Reading the interface of a minibinder for an HxlR family regulator

The starting design is an 81-residue, three-helix minibinder that meets its target, an HxlR family transcriptional regulator from Actinomycetes, mainly through its first and third helices.

Target: MTVGVPDSDRPRLGERDVFDKECPAHAILGKVTSRWGVLILAALLDGSMRYHVLRDRIGSISEKMLSQNLRTFTDYGLVERTVEPTVPPQVSYALTPIGHEAAEKLHGLLEWVSTRAEEIETFRLTNSPA

Starting design: SHYSLLVILLVMAELVRLFVESGGANEEVRELARRFLEAVERVRAYREEGDEEGYRRAEREADQLLDELDEAKMEMLDELD

Predicted complex (target, then binder):
């Protein structure tokens, strides 16, 4: 950002941001903020997980949605897919360093909402008329 | 780190609102988002009223709409790649 540029107060032609649907940042934002994207990335903060462990941790996710999101995040470099040389071979997923940064911000959002929802519920139950 | 469906729906309402307001949603995504957000508002209203049956019905509806919305959004974004 350039302070003192005549058009700093208004949109600039060709400037990229997350609000421009043609910008790669917009696509990245849309994909990481889907329900399953948020939950997958947040769950992987706990460490590398096998596919079925991750599915069970998240719960209620379909095979299609889990596979699709994992492929997307692997393609974007947010998640790393590793094949372990076991018998039978086991596939594991882990956050990359950039994926870890995104996941921490999404986790913070989940924790913030969780705290507020719990607080409101406690207040309502304590102050409900008989 | 297990989160209740209510917490997830409230988080997703904020993220969905942001995404639609950014202007990135096509018509299908925008319509599903509208229906989802309305369902979340009904969840909040029924919870405030203590109407357990209404709350659970609205919660299931919001959950279903969110699945449809996520799928439509991912398809739209895949086409932009």
């Amino acid at each position: 950002m350039t302070v003192g540029v005549p058009d700093s107060d208004r949109p600039r032609l060709g400037e990229r941001d997350v609000f421009d649907k043609e910008c790669p940042a917009h696509a990245i934002l849309g994909k990481v903020t889907s329900r399953w994207g948020v939950l997958i990335l947040a769950a992987l903060l706990d460490g590398s997980m096998r596919y079925h462990v991750l599915r069970d941790r998240i719960g209620s996710i379909s095979e299609k949605m889990l596979s699709q999101n994992l492929r997307t995040f692997t393609d974007y470099g947010l998640v790393e897919r590793t094949v372990e040389p076991t018998v039978p071979p086991q596939v594991s997923y882990a956050l990359t360093p950039i994926g870890h940064e995104a996941a921490e911000k999404l986790h913070g959002l989940l924790e913030w909402v969780s705290t507020r929802a719990e607080e409101i519920e406690t207040f309502r139950l304590t102050n409900s008329p008989a | 780190s297990h989160y209740s469906l209510l917490v997830i729906l409230l988080v997703m309402a904020e993220l969905v609102r942001l995404f639609v307001e950014s202007g990135g949603a096509n018509e299908e995504v925008r319509e599903l988002a509208r229906r989802f957000l309305e369902a979340v508002e009904r969840v909040r209203a029924y919870r405030e009223e203590g109407d357990e049956e209404g709350y659970r019905r609205a919660e299931r509806e919001a959950d279903q709409l969110l699945d449809e919305l996520d799928e439509a959004k991912m398809e739209m974004l895949d086409e932009l790649d």

The binder's first helix lays Val7, Ile8, Val11, Met12 and Leu15 across a surface that includes target Arg35, Leu39, Leu109, Leu110 and Val113. Its third helix presents acidic side chains to target Lys31 and Arg35, while its second reaches target Glu121 and Arg124 through Arg47. All structures and effects here come from computation, and none from experiment. Each step mutates the running best, initially the starting design, and is compared with it.

1. Q: What happens with I8L+L15V+K73V, in the first and third helices?

A: The variant scores far below the starting design, and no reliable pose emerges. Before the change, binder Ile8 touches target Arg35 and Leu39, Leu15 touches target Thr33 and Leu109, and Lys73 hydrogen-bonds to the backbone of target Gly30. Valine shortens the reach at 15 and cannot make that bond at 73, but the three effects cannot be separated.

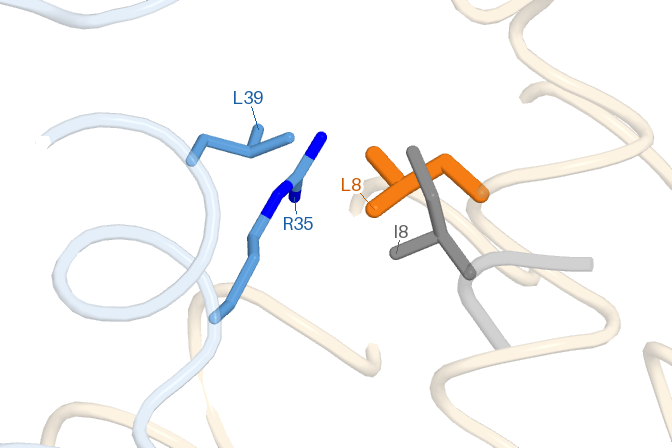
I8L beside target Arg35 and Leu39, with the old side chain gray, the new one orange and target residues blue. Only one of the repeated predictions is pictured each time, with dashes for its possible hydrogen bonds; the discussion ignores those that don't recur across predictions.

2. Q: How does M12Q+S22L+E79A compare?

A: Predicted affinity stays about level, and the starting design remains. Binder Met12 lies against target Ser34 and Arg35; glutamine keeps the Arg35 contact and hydrogen-bonds to the backbone of target Thr33. Leu22 touches target Phe19 as serine did, and position 79 makes no lasting contact either way. Binder Ile8 loses its contact with target Arg35, so small gains and losses may cancel.

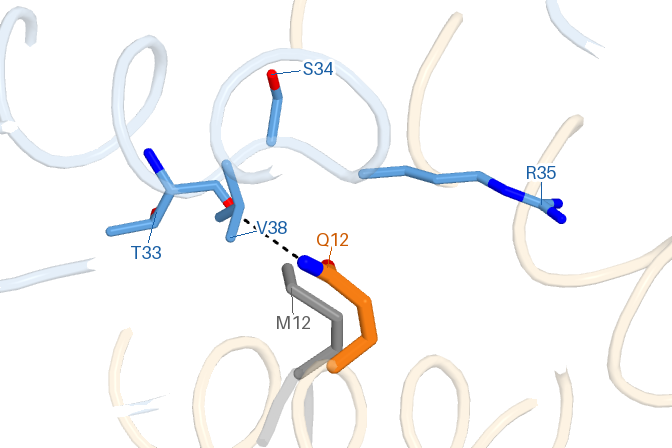
M12Q with target Thr33, Ser34, Arg35 and Val38.

3. Q: What does L66I do in the third helix?

A: It comes out roughly even in the prediction and is not kept. Isoleucine rests against target Arg35 just as leucine does, although binder Ile8 loses its contact with that arginine and Asp63 loses a backbone hydrogen bond to it. Either of these similarly sized hydrocarbon side chains seems to serve.

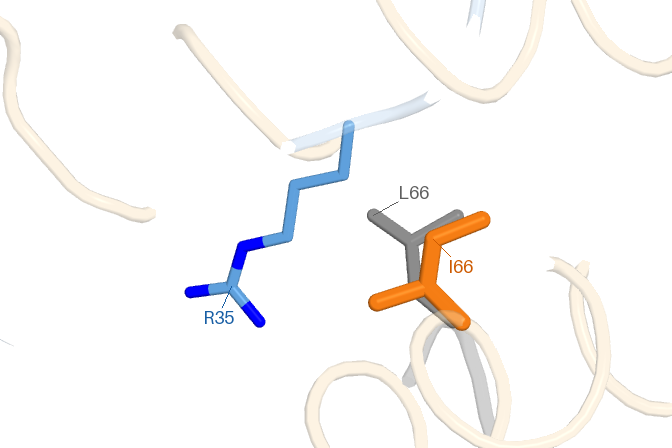
L66I next to target Arg35.

4. Q: And Y3W+L69T, in the opening loop and third helix?

A: The pair is predicted to strengthen binding and becomes the running best. Binder Tyr3 touches target Leu110 and hydrogen-bonds to target Glu111. Tryptophan gives up that bond but spreads over target Ala42, His107 and Leu110, suggesting that a broader ring suits this patch. Position 69 has no persistent target contact before or after, which makes Trp3 the likelier contributor, though it is not tested alone.

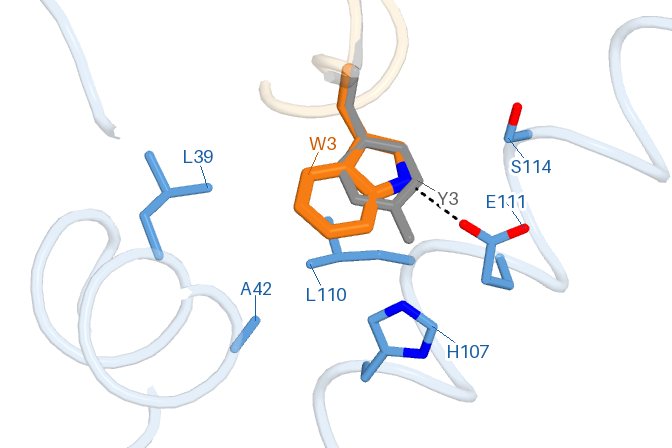
Y3W among target Leu39, Ala42, His107, Leu110, Glu111 and Ser114.

5. Q: Where does M12F+R47Q+D70N, one mutation per helix, leave the design?

A: Far behind in the prediction, with its placement uncertain. A rigid ring replaces flexible Met12 beside target Ser34 and Arg35. Gln47 lacks the charge for Arg47's salt bridge to target Glu121, and Asn70 neutralizes an aspartate that hydrogen-bonds to the backbone of target Arg35. Any of these could matter.

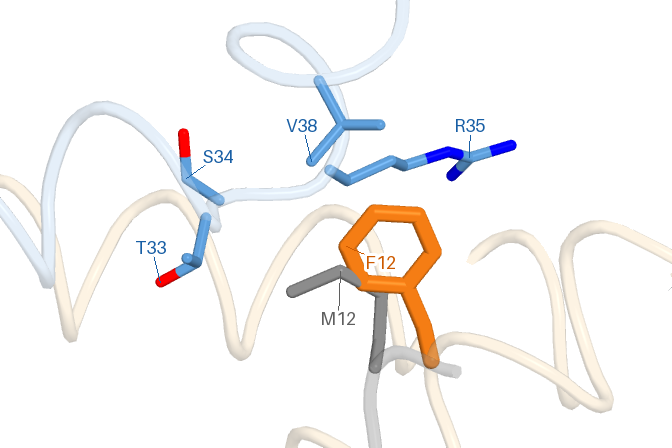
M12F near target Thr33, Ser34, Arg35 and Val38.

6. Q: What is the effect of S22L+R47Y?

A: The predicted effect is negative, and the pair is dropped. Binder position 22 still touches target Phe19. Tyr47 lies against target Glu121 and hydrogen-bonds to it, replacing arginine's salt bridge and removing a positive charge near target Arg124. Since S22L also appears in the neutral step 2, the lost salt bridge is the more plausible cost.

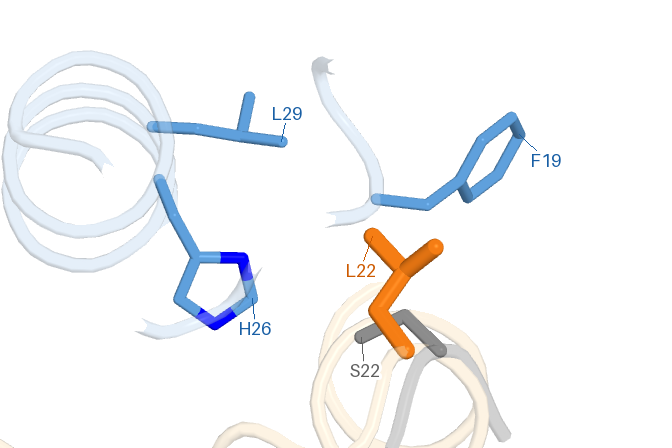
S22L with target Phe19, His26 and Leu29.

7. Q: How does the design respond to L15A+L66W+K73T?

A: Predicted affinity falls sharply, and the binder finds no dependable pose. Alanine removes most of the side chain that meets target Thr33 and Leu109, tryptophan adds bulk beside target Arg35, and threonine probably cannot reach the backbone of target Gly30. A cavity, crowding and a lost bond are all possible explanations.

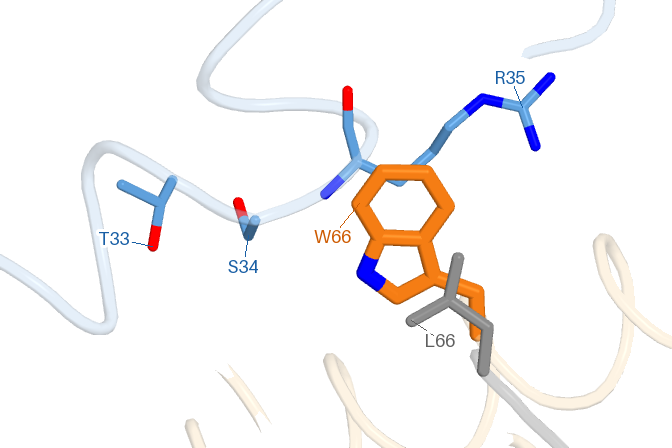
L66W alongside target Thr33, Ser34 and Arg35.

8. Q: What about D70L on its own?

A: It scores far below the running best, leaving no trustworthy pose. Binder Asp70 sits against target Ser34 and accepts a hydrogen bond from the backbone of target Arg35. Leucine is similar in size but has neither an acceptor nor a charge. This mutation alone is enough for the drop, probably because a backbone NH beside a positive side chain is well served by a carboxylate.

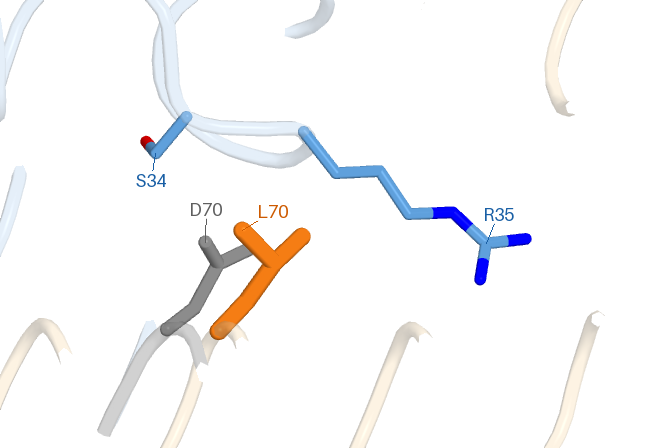
D70L at target Ser34 and Arg35.

9. Q: What follows from the combination L10K+D70L?

A: It is predicted to weaken binding greatly, again without a settled pose. Lysine puts a charge where binder Leu10 touches nonpolar target Val113. Because D70L already produces such a result alone, this step says little about position 10.

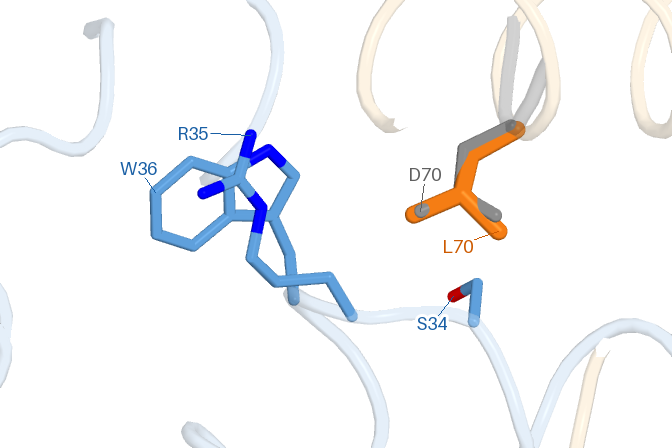
D70L with target Ser34, Arg35 and Trp36, the variant laid onto the earlier design's pose.

10. Q: How does W3N+L15R+K73I fare?

A: The predicted effect is strongly negative, and the binding geometry is unresolved. Asparagine removes the ring covering target Ala42, His107 and Leu110. Arginine brings a long, charged side chain to Leu15's place by target Thr33 and Leu109, and isoleucine cannot donate Lys73's hydrogen bond to target Gly30. No single cause can be picked out.

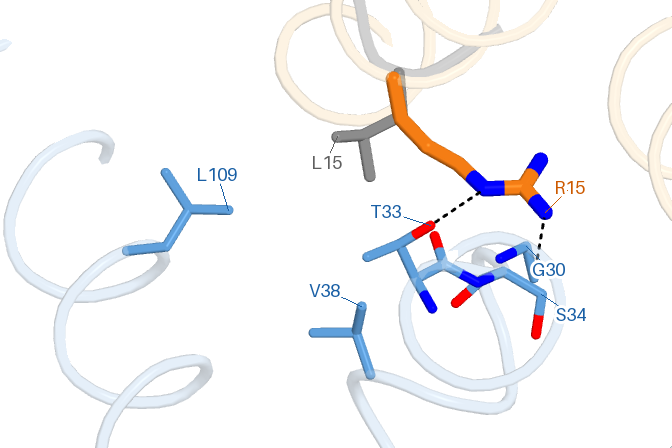
L15R amid target Gly30, Thr33, Ser34, Val38 and Leu109.

11. Q: What comes of D63Q+L66E+D67Q, clustered on the third helix?

A: This variant comes out far behind, with no convincing pose in the prediction. In the running best, binder Asp63 and Asp67 form salt bridges with target Arg35 while Leu66 lies against it. The mutations remove both charges and put a new one in the leucine's place. The arginine may need acids in particular positions, along with nonpolar support.

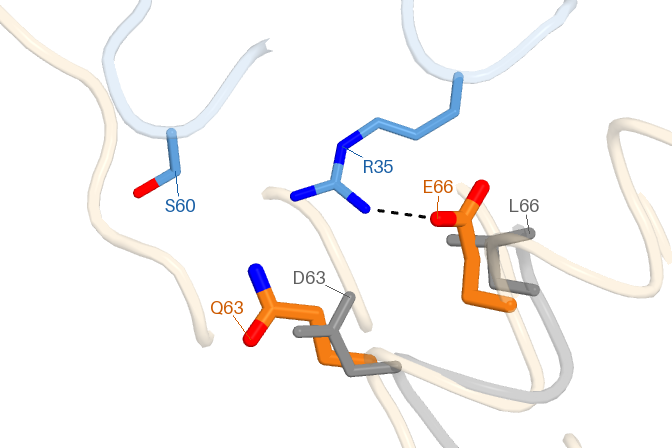
L66E and D63Q with target Arg35 and Ser60.

12. Q: What does the prediction make of R44I+E48H+L80Q?

A: Predicted affinity rises greatly, and all three mutations are carried forward. Binder Arg44 has no stable target contact, whereas Ile44 nestles against target Glu121, Arg124 and Leu125. Glu48 only grazes target Arg124, while His48 rests on target Leu125. Gln80 gives up a faint contact with target Lys21. Elsewhere, binder Glu41 gains a salt bridge to target Arg124 and Leu10 reaches target Ala117, although binder Arg17 also nears the like-charged Arg124. The second helix appears to gain a wider footing, for which the mutations share the credit.

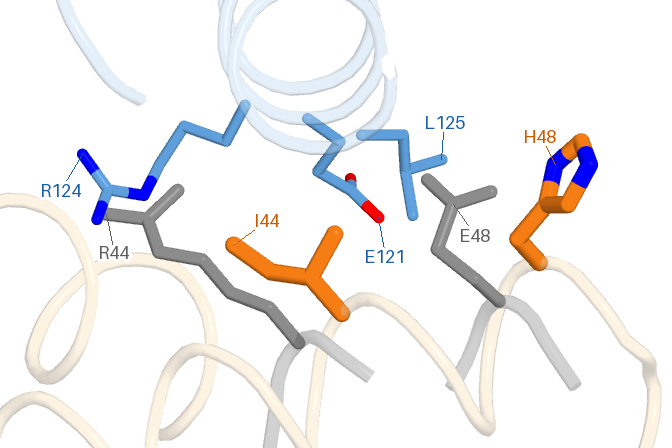
R44I and E48H facing target Glu121, Arg124 and Leu125.

13. Q: How does I8Y+R17N, in the first helix, turn out?

A: It scores far below the new running best. Tyr8 keeps isoleucine's contact with target Leu39, touches target Arg35 and hydrogen-bonds to its backbone. Asn17 removes the like charge near target Arg124. Binder Ser22, Asp67 and Met74 gain contacts, while Met12 loses target Ser34. These mostly attractive changes do not explain the drop.

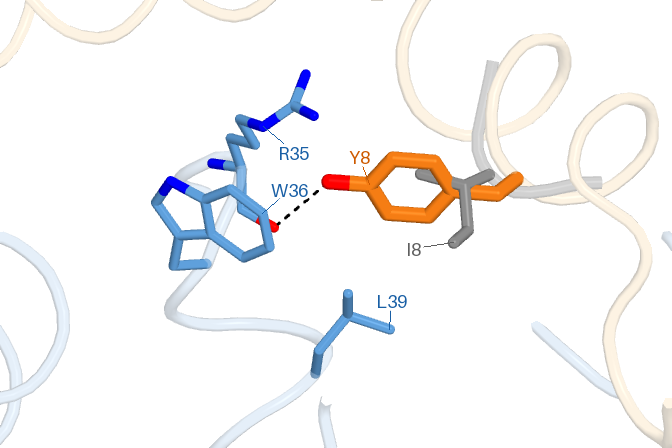
I8Y beside target Arg35, Trp36 and Leu39.

14. Q: What happens toward the binder's C-terminus with K73R+L77D+D81E?

A: Predicted affinity falls a long way. Arg73 keeps the bond to the backbone of target Gly30 and trades contact with target Ser34 for a hydrogen bond to target Thr33. Asp77 forms a salt bridge with target Lys31 but loses leucine's contacts with target Ala27 and Gly30. Meanwhile, binder positions 78 and 81 lose their salt bridges to that lysine, and Met74 loses contact with it. One new ion pair apparently cannot replace the earlier arrangement.

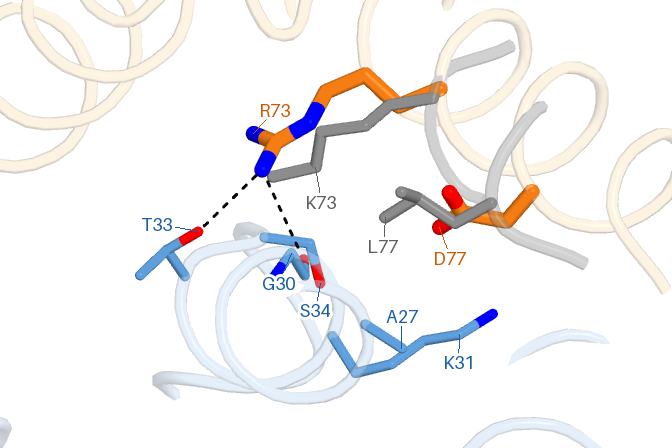
K73R and L77D with target Ala27, Gly30, Lys31, Thr33 and Ser34.

15. Q: Where does V11N+E41Q land?

A: Far behind the running best in the prediction. Binder Val11 contacts target Leu109, Leu110 and Val113; asparagine loses Leu109 and sets a polar amide against the other two. Gln41 loses the salt bridge to target Arg124 and merely brushes it. Binder Trp3 also shifts its contacts, and Ile8 loses target Leu39. Both the amide in nonpolar surroundings and the missing charge are plausible costs.

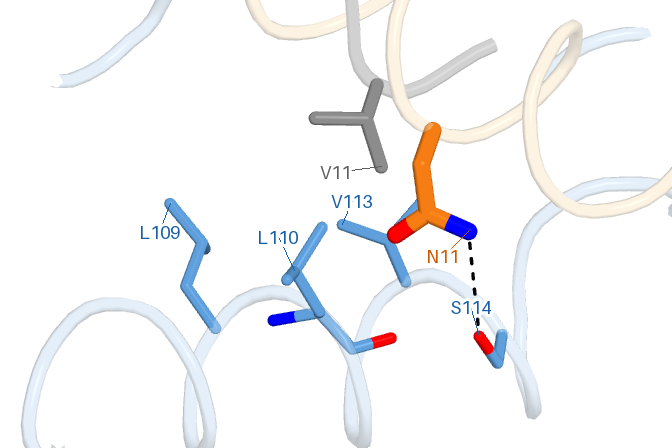
V11N against target Leu109, Leu110, Val113 and Ser114.

16. Q: What is the outcome of W3L+L15V+D70Q?

A: The trio is predicted to weaken binding severely, and no clear pose is found. Leucine offers less surface than Trp3, which now spans target His107, Leu110, Glu111 and Ser114. Valine shortens the side chain facing target Thr33 and Leu109. Glutamine is longer than Asp70 and uncharged, so it may fit the backbone of target Arg35 poorly, though its share is unknown.

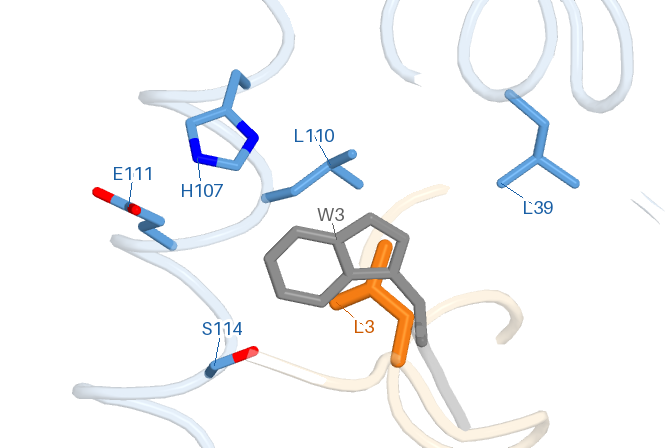
W3L near target Leu39, His107, Leu110, Glu111 and Ser114.

17. Q: What does A45R do in the second helix?

A: The predicted effect is positive, and this variant becomes the running best. Alanine and arginine both only skim target Leu125, so the contacts do not account for the gain.

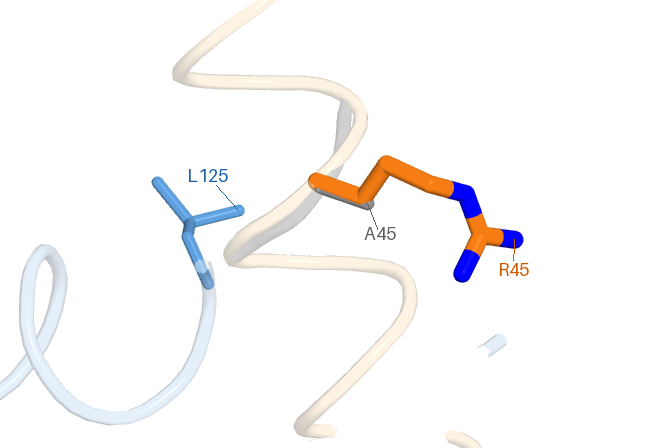
A45R near target Leu125.

18. Q: How does I44R+D63S compare?

A: It scores far below the running best. Arg44 loses isoleucine's contacts with target Glu121 and Leu125 and brings a positive charge against target Arg124. Ser63 hydrogen-bonds to target Arg35 but cannot form a salt bridge. Binder Leu10 also loses target Ala117, and Arg47 loses its salt bridge to target Glu121. This fits step 12 in suggesting that isoleucine suits position 44, although D63S may contribute to the drop.

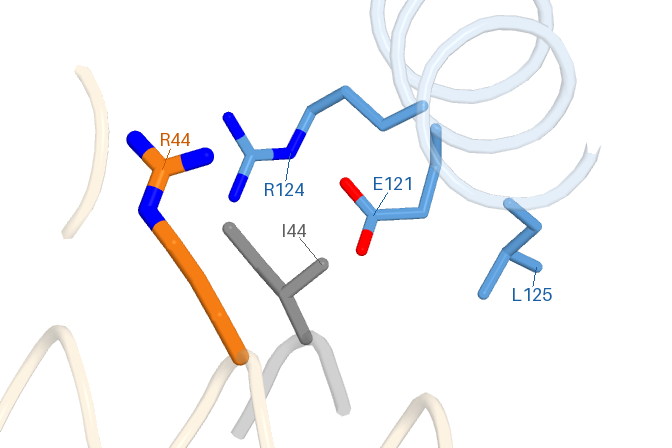
I44R with target Glu121, Arg124 and Leu125.

19. Q: And L10M, in the first helix?

A: Predicted affinity falls, and leucine stays. Binder Leu10 touches target Val113 and Ala117. Methionine keeps Ala117 and extends to target Ile120 and Glu121, but leaves Val113. A compact fit on the nearer nonpolar residues seems to count for more than added reach.

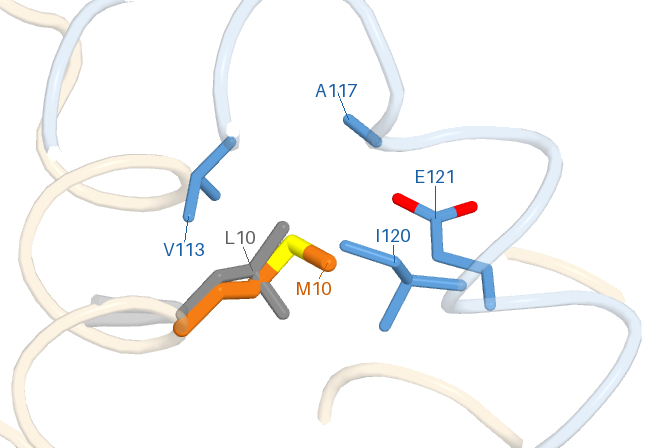
L10M among target Val113, Ala117, Ile120 and Glu121.

The best design overall is the one from step 17, carrying Y3W+R44I+A45R+E48H+L69T+L80Q. It scores far above the starting design, and its interface is predicted with confidence.

Final design: SHWSLLVILLVMAELVRLFVESGGANEEVRELARRFLEAVERVIRYRHEGDEEGYRRAEREADQLLDETDEAKMEMLDEQD

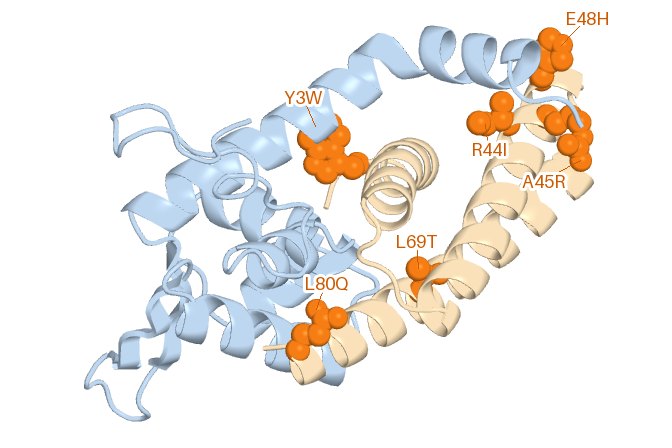
The whole final complex, with the target pale blue, the binder pale orange and side chains that differ from the start as orange spheres.

What does this target want from a binder? The predictions favor nonpolar coverage of target Leu39, Leu109, Leu110, Val113 and Ala117, supplied by binder Trp3, Ile8, Leu10, Val11 and Leu15. Around target Arg35, they favor aspartates at binder positions 63, 67 and 70, with leucine or isoleucine at 66. Near target Gly30 and Lys31, they favor binder Lys73 and Leu77, accompanied by Asp78 and Asp81. At target Glu121, Arg124 and Leu125, they favor packing by binder Ile44 and His48 together with salt bridges from Glu41 and Arg47. Binder Arg45 helps for reasons that remain unclear.

The predictions argue most directly against leucine at binder position 70 and methionine at 10, each tested alone. Evidence from combined mutations also discourages shrinking the side chains at binder positions 3 and 15, placing polar groups at 11 or 77, putting tyrosine at 8 or arginine at 44, and removing the charges that pair with the target.